Mutating a minibinder against FKBP2

The starting design was a helical minibinder of 90 residues, set against the β-strands and neighbouring loops of the mammalian peptidyl-prolyl cis-trans isomerase FKBP2. All structures and binding outcomes here were predicted by computation, and none came from an assay.

Target sequence: MRLSWFRVLTVLSICLSAVATATGAEGKRKLQIGVKKRVDHCPIKSRKGDVLHMHYTGKLEDGTEFDSSLPQNQPFVFSLGTGQVIKGWDQGLLGMCEGEKRKLVIPSELGYGERGAPPKIPGGATLVFEVELLKIERRTEL

Starting binder sequence: MKLEEMKKKFSKEDLLILVEKVKEKLENMSPEEIEENGEYLYFDIINEDKELAKVFEGHFDMAEEFVKYLVKLYKEDRKKFEEILKELEQ

Binder Phe43 and Phe60 lay across the target strand running from Gln32 to Lys37, and both reached target Lys103. Beside them, binder Tyr40 touched target Gln32 and Val105 and hydrogen-bonded to target Glu61. Binder Asn47 and Glu57 bonded to the target backbone, while binder Asp61 and Glu64 formed salt bridges with target Lys36 and Lys103, respectively. This design served as the first template, meaning the best design so far, on which each trial was built.

Trial 1. Glu39→Asn changed a binder loop residue that had no steady contact with the target. Relative to the template, the predicted interaction was neither stronger nor weaker. Asn39 made no lasting contact either, suggesting that the charge here mattered little, and the mutation was not kept.

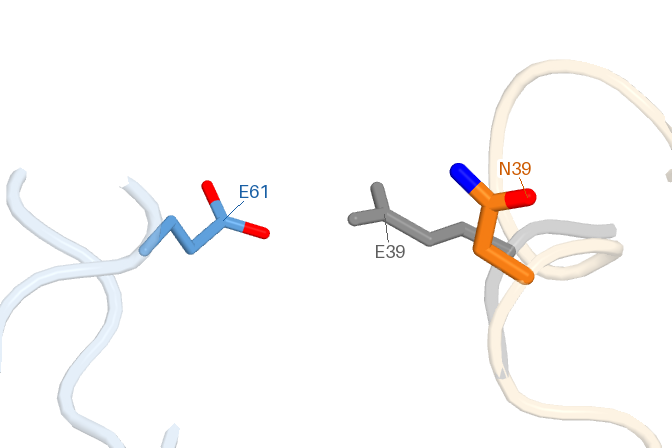
Glu39→Asn near target Glu61, with the old side chain in gray, the new one in orange and the target in blue. These views use one predicted model apiece and draw its polar contacts as dashes; only those that persist from model to model count as bonds in the text.

Trial 2. Glu57→Lys reversed the charge of a binder loop residue that rested on target Lys37 and hydrogen-bonded to the backbone of target Arg38. With it, the modelled complex was far weaker, and the template stood. The variant could not be placed reliably, but repulsion from this basic stretch of the target was a plausible cause.

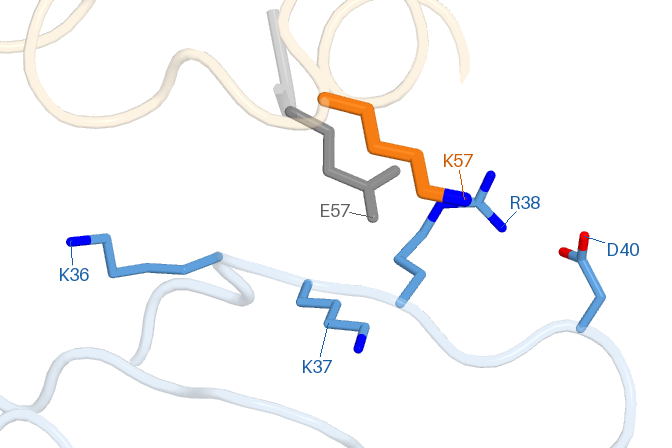
Glu57→Lys overlaid on the template pose, beside target Lys36, Lys37, Arg38 and Asp40.

Trial 3. Phe43→His/Glu57→Arg/Phe60→Tyr/Glu64→Leu altered both of the binder's central rings, its loop contact with target Lys37 and Arg38, and its salt bridge to target Lys103. The variant's predicted affinity sank far below the template's, and it was discarded. No dependable pose emerged. The mutations made the centre more polar and removed two acids facing a basic surface, but their effects could not be separated.

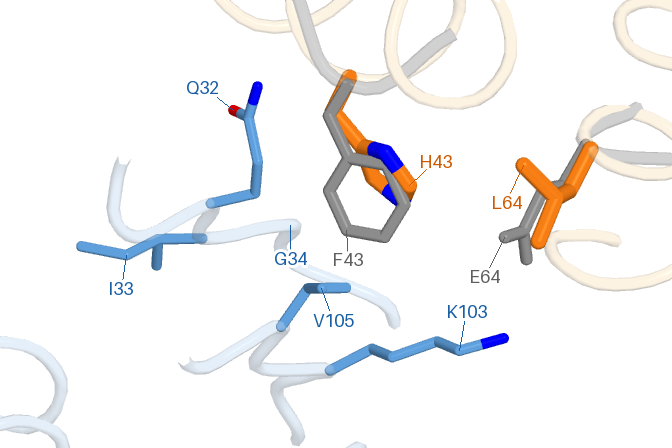
Phe43→His and Glu64→Leu overlaid on the template pose, with target Gln32, Ile33, Gly34, Lys103 and Val105.

Trial 4. Asn47→Trp replaced the amide in binder helix 4 that hydrogen-bonded to the backbone of target Ile33. In the prediction, the variant looked like a far worse binder than the template and was dropped. Its placement was uncertain. Tryptophan probably could not reproduce the bond and was too bulky to sit so near the strand.

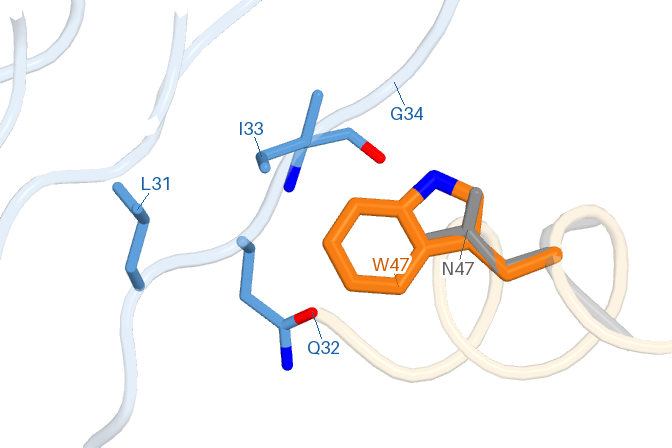
Asn47→Trp overlaid on the template pose, against target Leu31 through Gly34.

Trial 5. Phe60→Tyr added a hydroxyl to the ring in binder helix 6 that lay on target Gly34, Val35, Lys36 and Lys103. The expected effect on affinity was strongly detrimental, so Phe60 stayed. No trustworthy complex was obtained, perhaps because the site offered the hydroxyl neither room nor a partner. This mutation alone could have accounted for the loss in trial 3, though that did not clear the others.

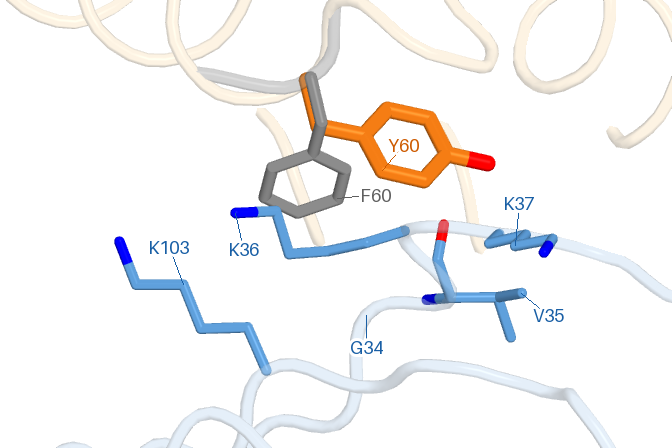
Phe60→Tyr overlaid on the template pose, with target Gly34 through Lys37 and Lys103.

Trial 6. Asn37→Pro/Ile46→Leu/Lys54→Arg/Glu64→Gln neutralized the binder's salt-bridge partner for target Lys103 and changed three marginal contacts. Binder Asn37 had grazed target Lys28 and Arg29, Ile46 target Gly34 and Val35, and Lys54 target Arg38. The set was computed to be highly unfavorable for binding and was rejected. The variant had no well-defined pose. Loss of the salt bridge or a proline in helix 3 could have contributed.

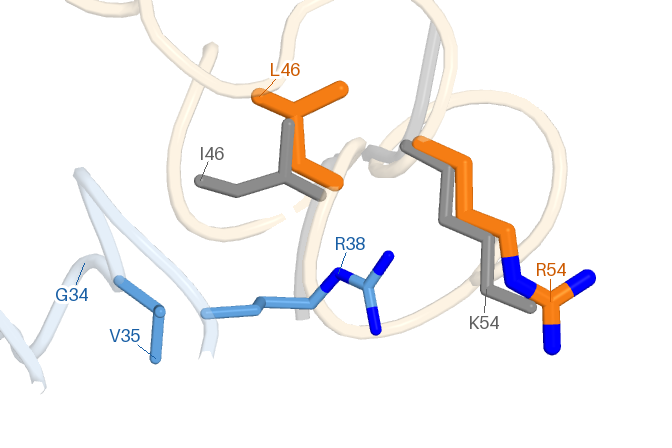
Lys54→Arg and Ile46→Leu overlaid on the template pose, near target Gly34, Val35 and Arg38.

Trial 7. Lys50→Pro changed a residue in binder helix 5 with no persistent target contact. Relative to the template, the mutation made the predicted interaction stronger, and the variant became the new template. Pro50 had no steady contact either, so its contacts did not explain the gain. Proline restricts the backbone and may have steadied the start of this helix.

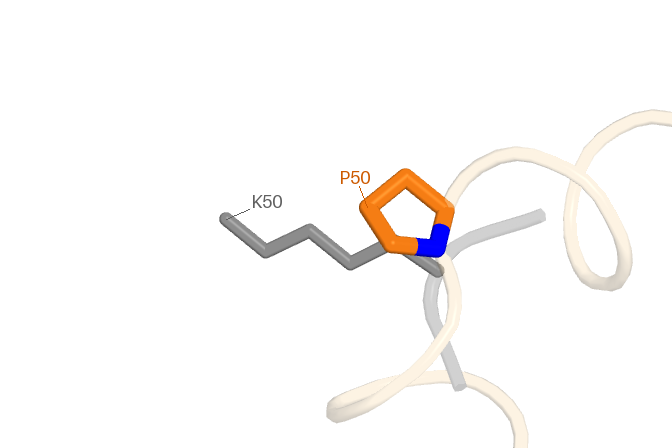
Lys50→Pro, with no target residue close enough to be drawn.

Trial 8. Tyr40→Ile/Phe43→Leu/Phe60→Tyr/Asp61→Leu changed the three binder rings lying on the target strands and the acid paired with target Lys36. When these mutations were introduced, the modelled complex was much weaker, and none was retained. No reliable contacts could be read. Phe60→Tyr had already been damaging alone, so the result said little about whether aliphatic side chains could serve at the other positions.

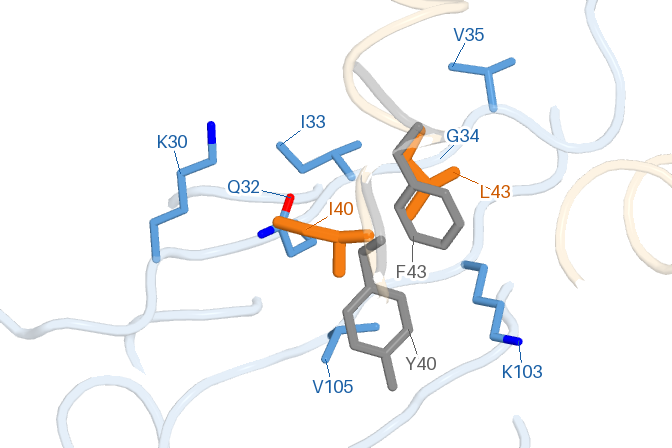
Phe43→Leu and Tyr40→Ile overlaid on the template pose, with target residues including Gln32, Gly34, Lys103 and Val105.

Trial 9. Lys21→Met/Glu36→Lys/Pro50→Lys/Ala53→Gly involved two binder residues without steady contacts, along with Glu36, which leaned on target Lys28, and Ala53, which brushed target Arg38. Predicted affinity stayed about level with that of the template, which was kept. Binder Lys36 now touched target Gly27, binder Asn37 reached target Lys30, and binder Lys50 lay against target Arg38 despite their like charges. The other changes may have offset the loss of Pro50.

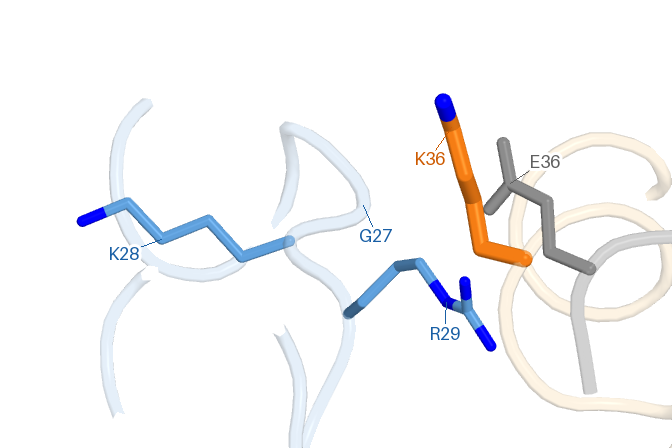
Glu36→Lys beside target Gly27, Lys28 and Arg29.

Trial 10. Glu64→Arg reversed the charge of the residue in binder helix 6 that lay against target Lys103 and formed a salt bridge with it. The modelled variant looked like a much poorer binder than the template and was set aside. It found no convincing position on the target, probably because an attractive charge pair had become a repulsive one.

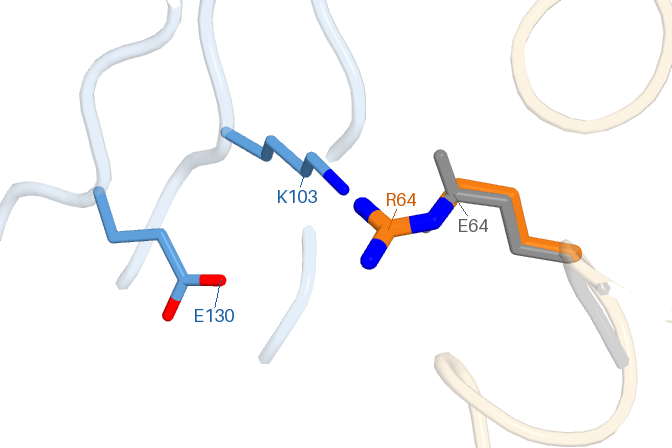
Glu64→Arg overlaid on the template pose, near target Lys103 and Glu130.

Trial 11. Glu89→Leu changed a residue in binder helix 7, away from the interface. No effect on affinity was expected from the calculation, and the template was unchanged. Leu89 also lay out of the target's reach, which presumably left its hydrophobic surface nothing to add.

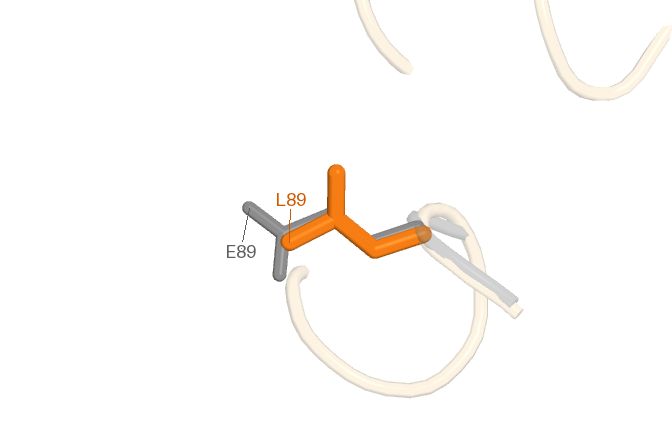
Glu89→Leu with the old binder overlaid on the new pose and no target residue near enough to draw.

Trial 12. Glu64→Pro again replaced the binder's partner for target Lys103. The mutation was predicted to be very unfavorable for binding and was not adopted. No credible pose resulted. Proline may have distorted helix 6, but every replacement tried here had also removed the negative charge, making the lost salt bridge the simplest shared explanation.

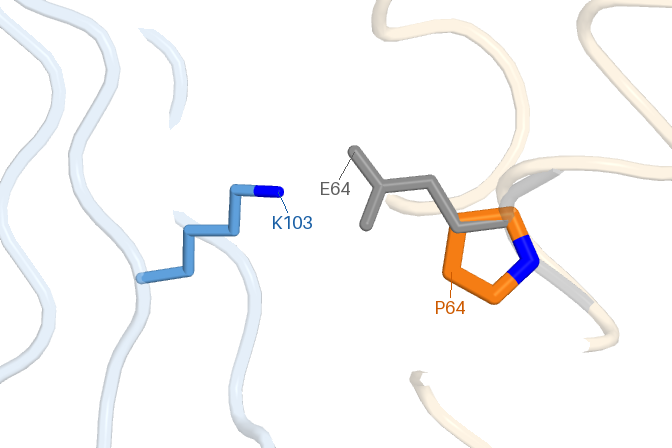
Glu64→Pro overlaid on the template pose, opposite target Lys103.

Trial 13. Asp14→Glu lengthened an acid in binder helix 2 that had no stable target contact. The computed interaction was about as strong as the template's, so Asp14 remained. Glu14 kept the same charge and stayed clear of the target, which probably explained the indifference.

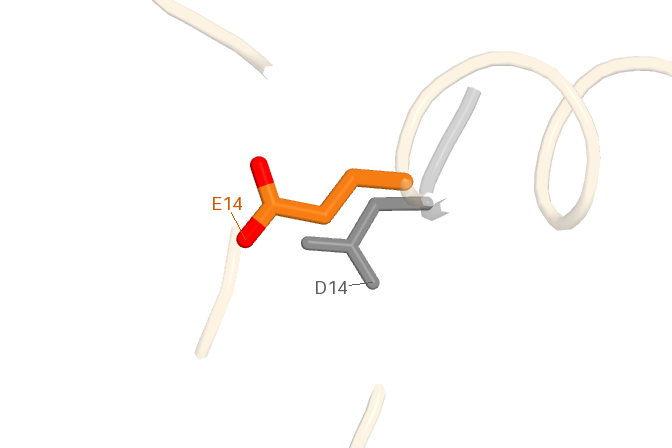
Asp14→Glu, with no target residue within drawing range.

Trial 14. Glu57→Gln swapped an acid for an amide where the binder met target Lys37 and the backbone of target Arg38. With this mutation, the predicted complex was far weaker, and the template was retained. Gln57 preserved both contacts and also lay against Arg38. Elsewhere, binder Tyr40 gained a hydrogen bond to target Glu61, but bonds were lost from binder Asn37 to target Gln32 and from the binder's Ile46 backbone to target Arg38. Those losses, or the missing charge beside a basic patch, may have been responsible.

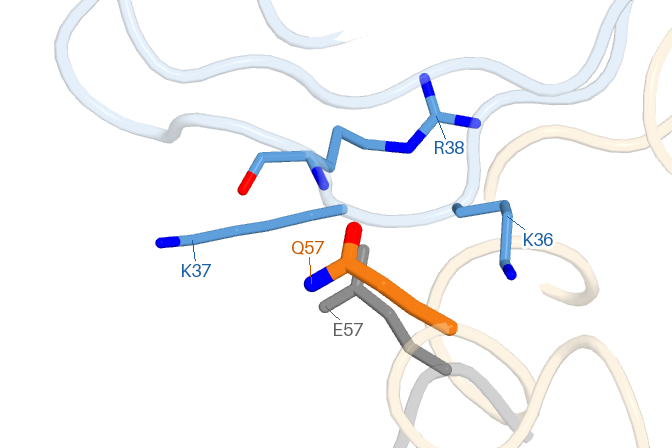
Glu57→Gln beside target Lys36, Lys37 and Arg38.

Trial 15. Glu36→Asp/Ala53→Glu/Lys54→Arg/Glu57→Gln combined the previous mutation with changes in binder helices 3 and 5. Glu36 had rested on target Lys28, Ala53 had only skimmed target Arg38, and Lys54 had no steady contact in this template. Predicted affinity rose above the template's, and all four mutations were carried forward alongside Pro50. Binder Glu53 lay against target Arg38 in a salt bridge, Gln57 bonded to the backbone of target Lys36, and the backbone of Asp36 bonded to target Arg29, while Arg54 stayed free. Binder Asp44 gained a hydrogen bond to target Gln32 as binder Asn37 and Tyr40 lost their contacts with it, and the Ile46 backbone bond again disappeared. Glu53 may have supplied the negative charge that Gln57 gave up, although no variant isolated its contribution.

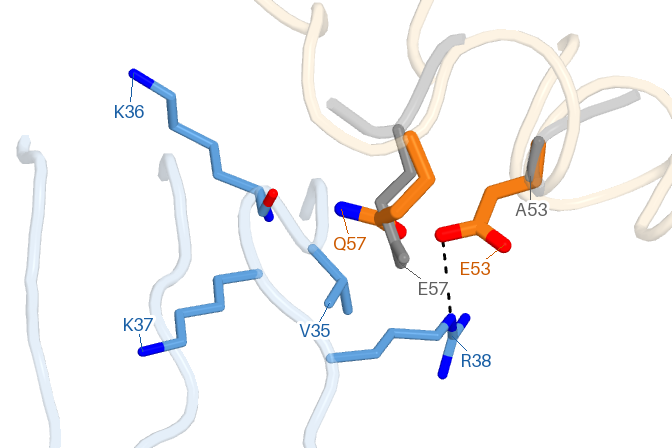
Glu57→Gln and Ala53→Glu with the old binder overlaid on the new pose, along target Val35 through Arg38.

Trial 16. Tyr40→Asn shortened the binder loop residue that covered target Val105 and hydrogen-bonded to target Glu61. The predicted effect on affinity was severely detrimental, so Tyr40 was kept. The variant's placement was unresolved. Asparagine was probably too short and polar to replace both the ring's packing and the hydroxyl's reach.

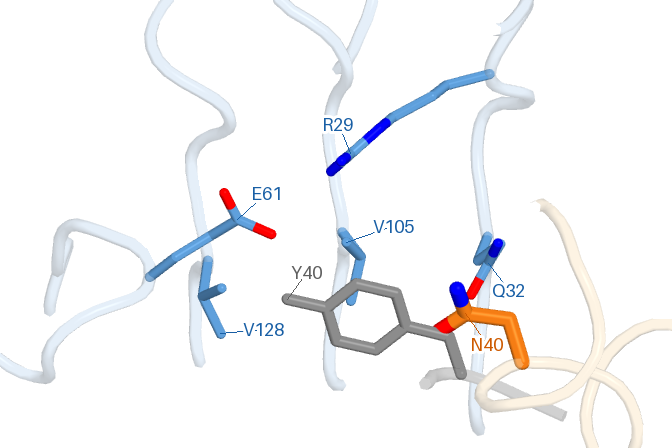
Tyr40→Asn with target Arg29, Gln32, Glu61, Val105 and Val128.

Trial 17. Asn37→Ala/Glu39→Pro/Val55→Ala/Gln57→Glu changed both flanks of the interface. Binder Asn37 had lightly touched target Gly27 through Lys30, Glu39 had sat near the like charge of target Glu61, Val55 had no steady contact, and Gln57 had bonded to the backbone of target Lys36. The combination was computed to be strongly unfavorable for binding and was discarded. Without a reliable pose, contacts could not explain the loss. Glu57 had suited earlier templates, so a loop constrained by proline or looser packing within the binder seemed plausible, but no single cause was established.

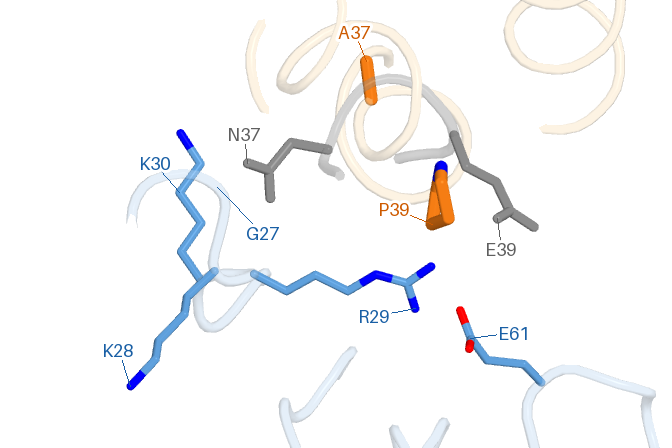
Asn37→Ala and Glu39→Pro overlaid on the template pose, near target Gly27 through Lys30 and Glu61.

The best design overall came from trial 15 and carried Glu36→Asp/Lys50→Pro/Ala53→Glu/Lys54→Arg/Glu57→Gln. It was predicted to bind better than the starting design, and its interface was modelled with confidence.

Final binder sequence: MKLEEMKKKFSKEDLLILVEKVKEKLENMSPEEIEDNGEYLYFDIINEDPELERVFQGHFDMAEEFVKYLVKLYKEDRKKFEEILKELEQ

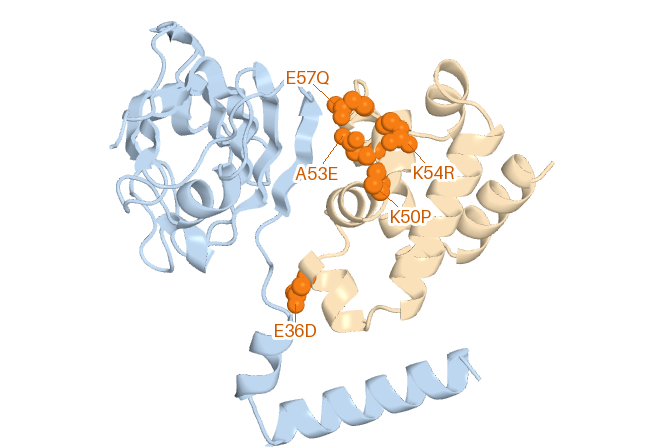
The whole final complex, with the target in pale blue, the binder in pale orange and side chains that differ from the start as orange spheres.

The predictions favored a binder that laid aromatic rings across the target's strands: Phe43 over target Gln32 through Gly34, Phe60 over target Gly34 through Lys36, and Tyr40 between target Val105 and Glu61. They also favored a small amide at binder position 47 to bond with the backbone of target Ile33. Single mutations supported the choices at positions 40, 47 and 60, whereas Phe43 was changed only in combinations.

Around this centre, the predictions favored acids facing the target's basic side chains. The case was clearest for binder Glu64 with target Lys103, and the final model also paired binder Asp44, Glu53 and Asp61 with target Lys30, Arg38 and Lys36, respectively. Binder position 57 suited a side chain that bonded to the target backbone, with glutamine succeeding only in the combination that included Glu53. Proline helped at position 50 without steadily touching the target. The changes to avoid were a positive charge at binder position 57 or 64, neutralizing Glu57 on its own, proline at 64, a bulky ring at 47, a hydroxyl on Phe60 and a short polar residue in place of Tyr40.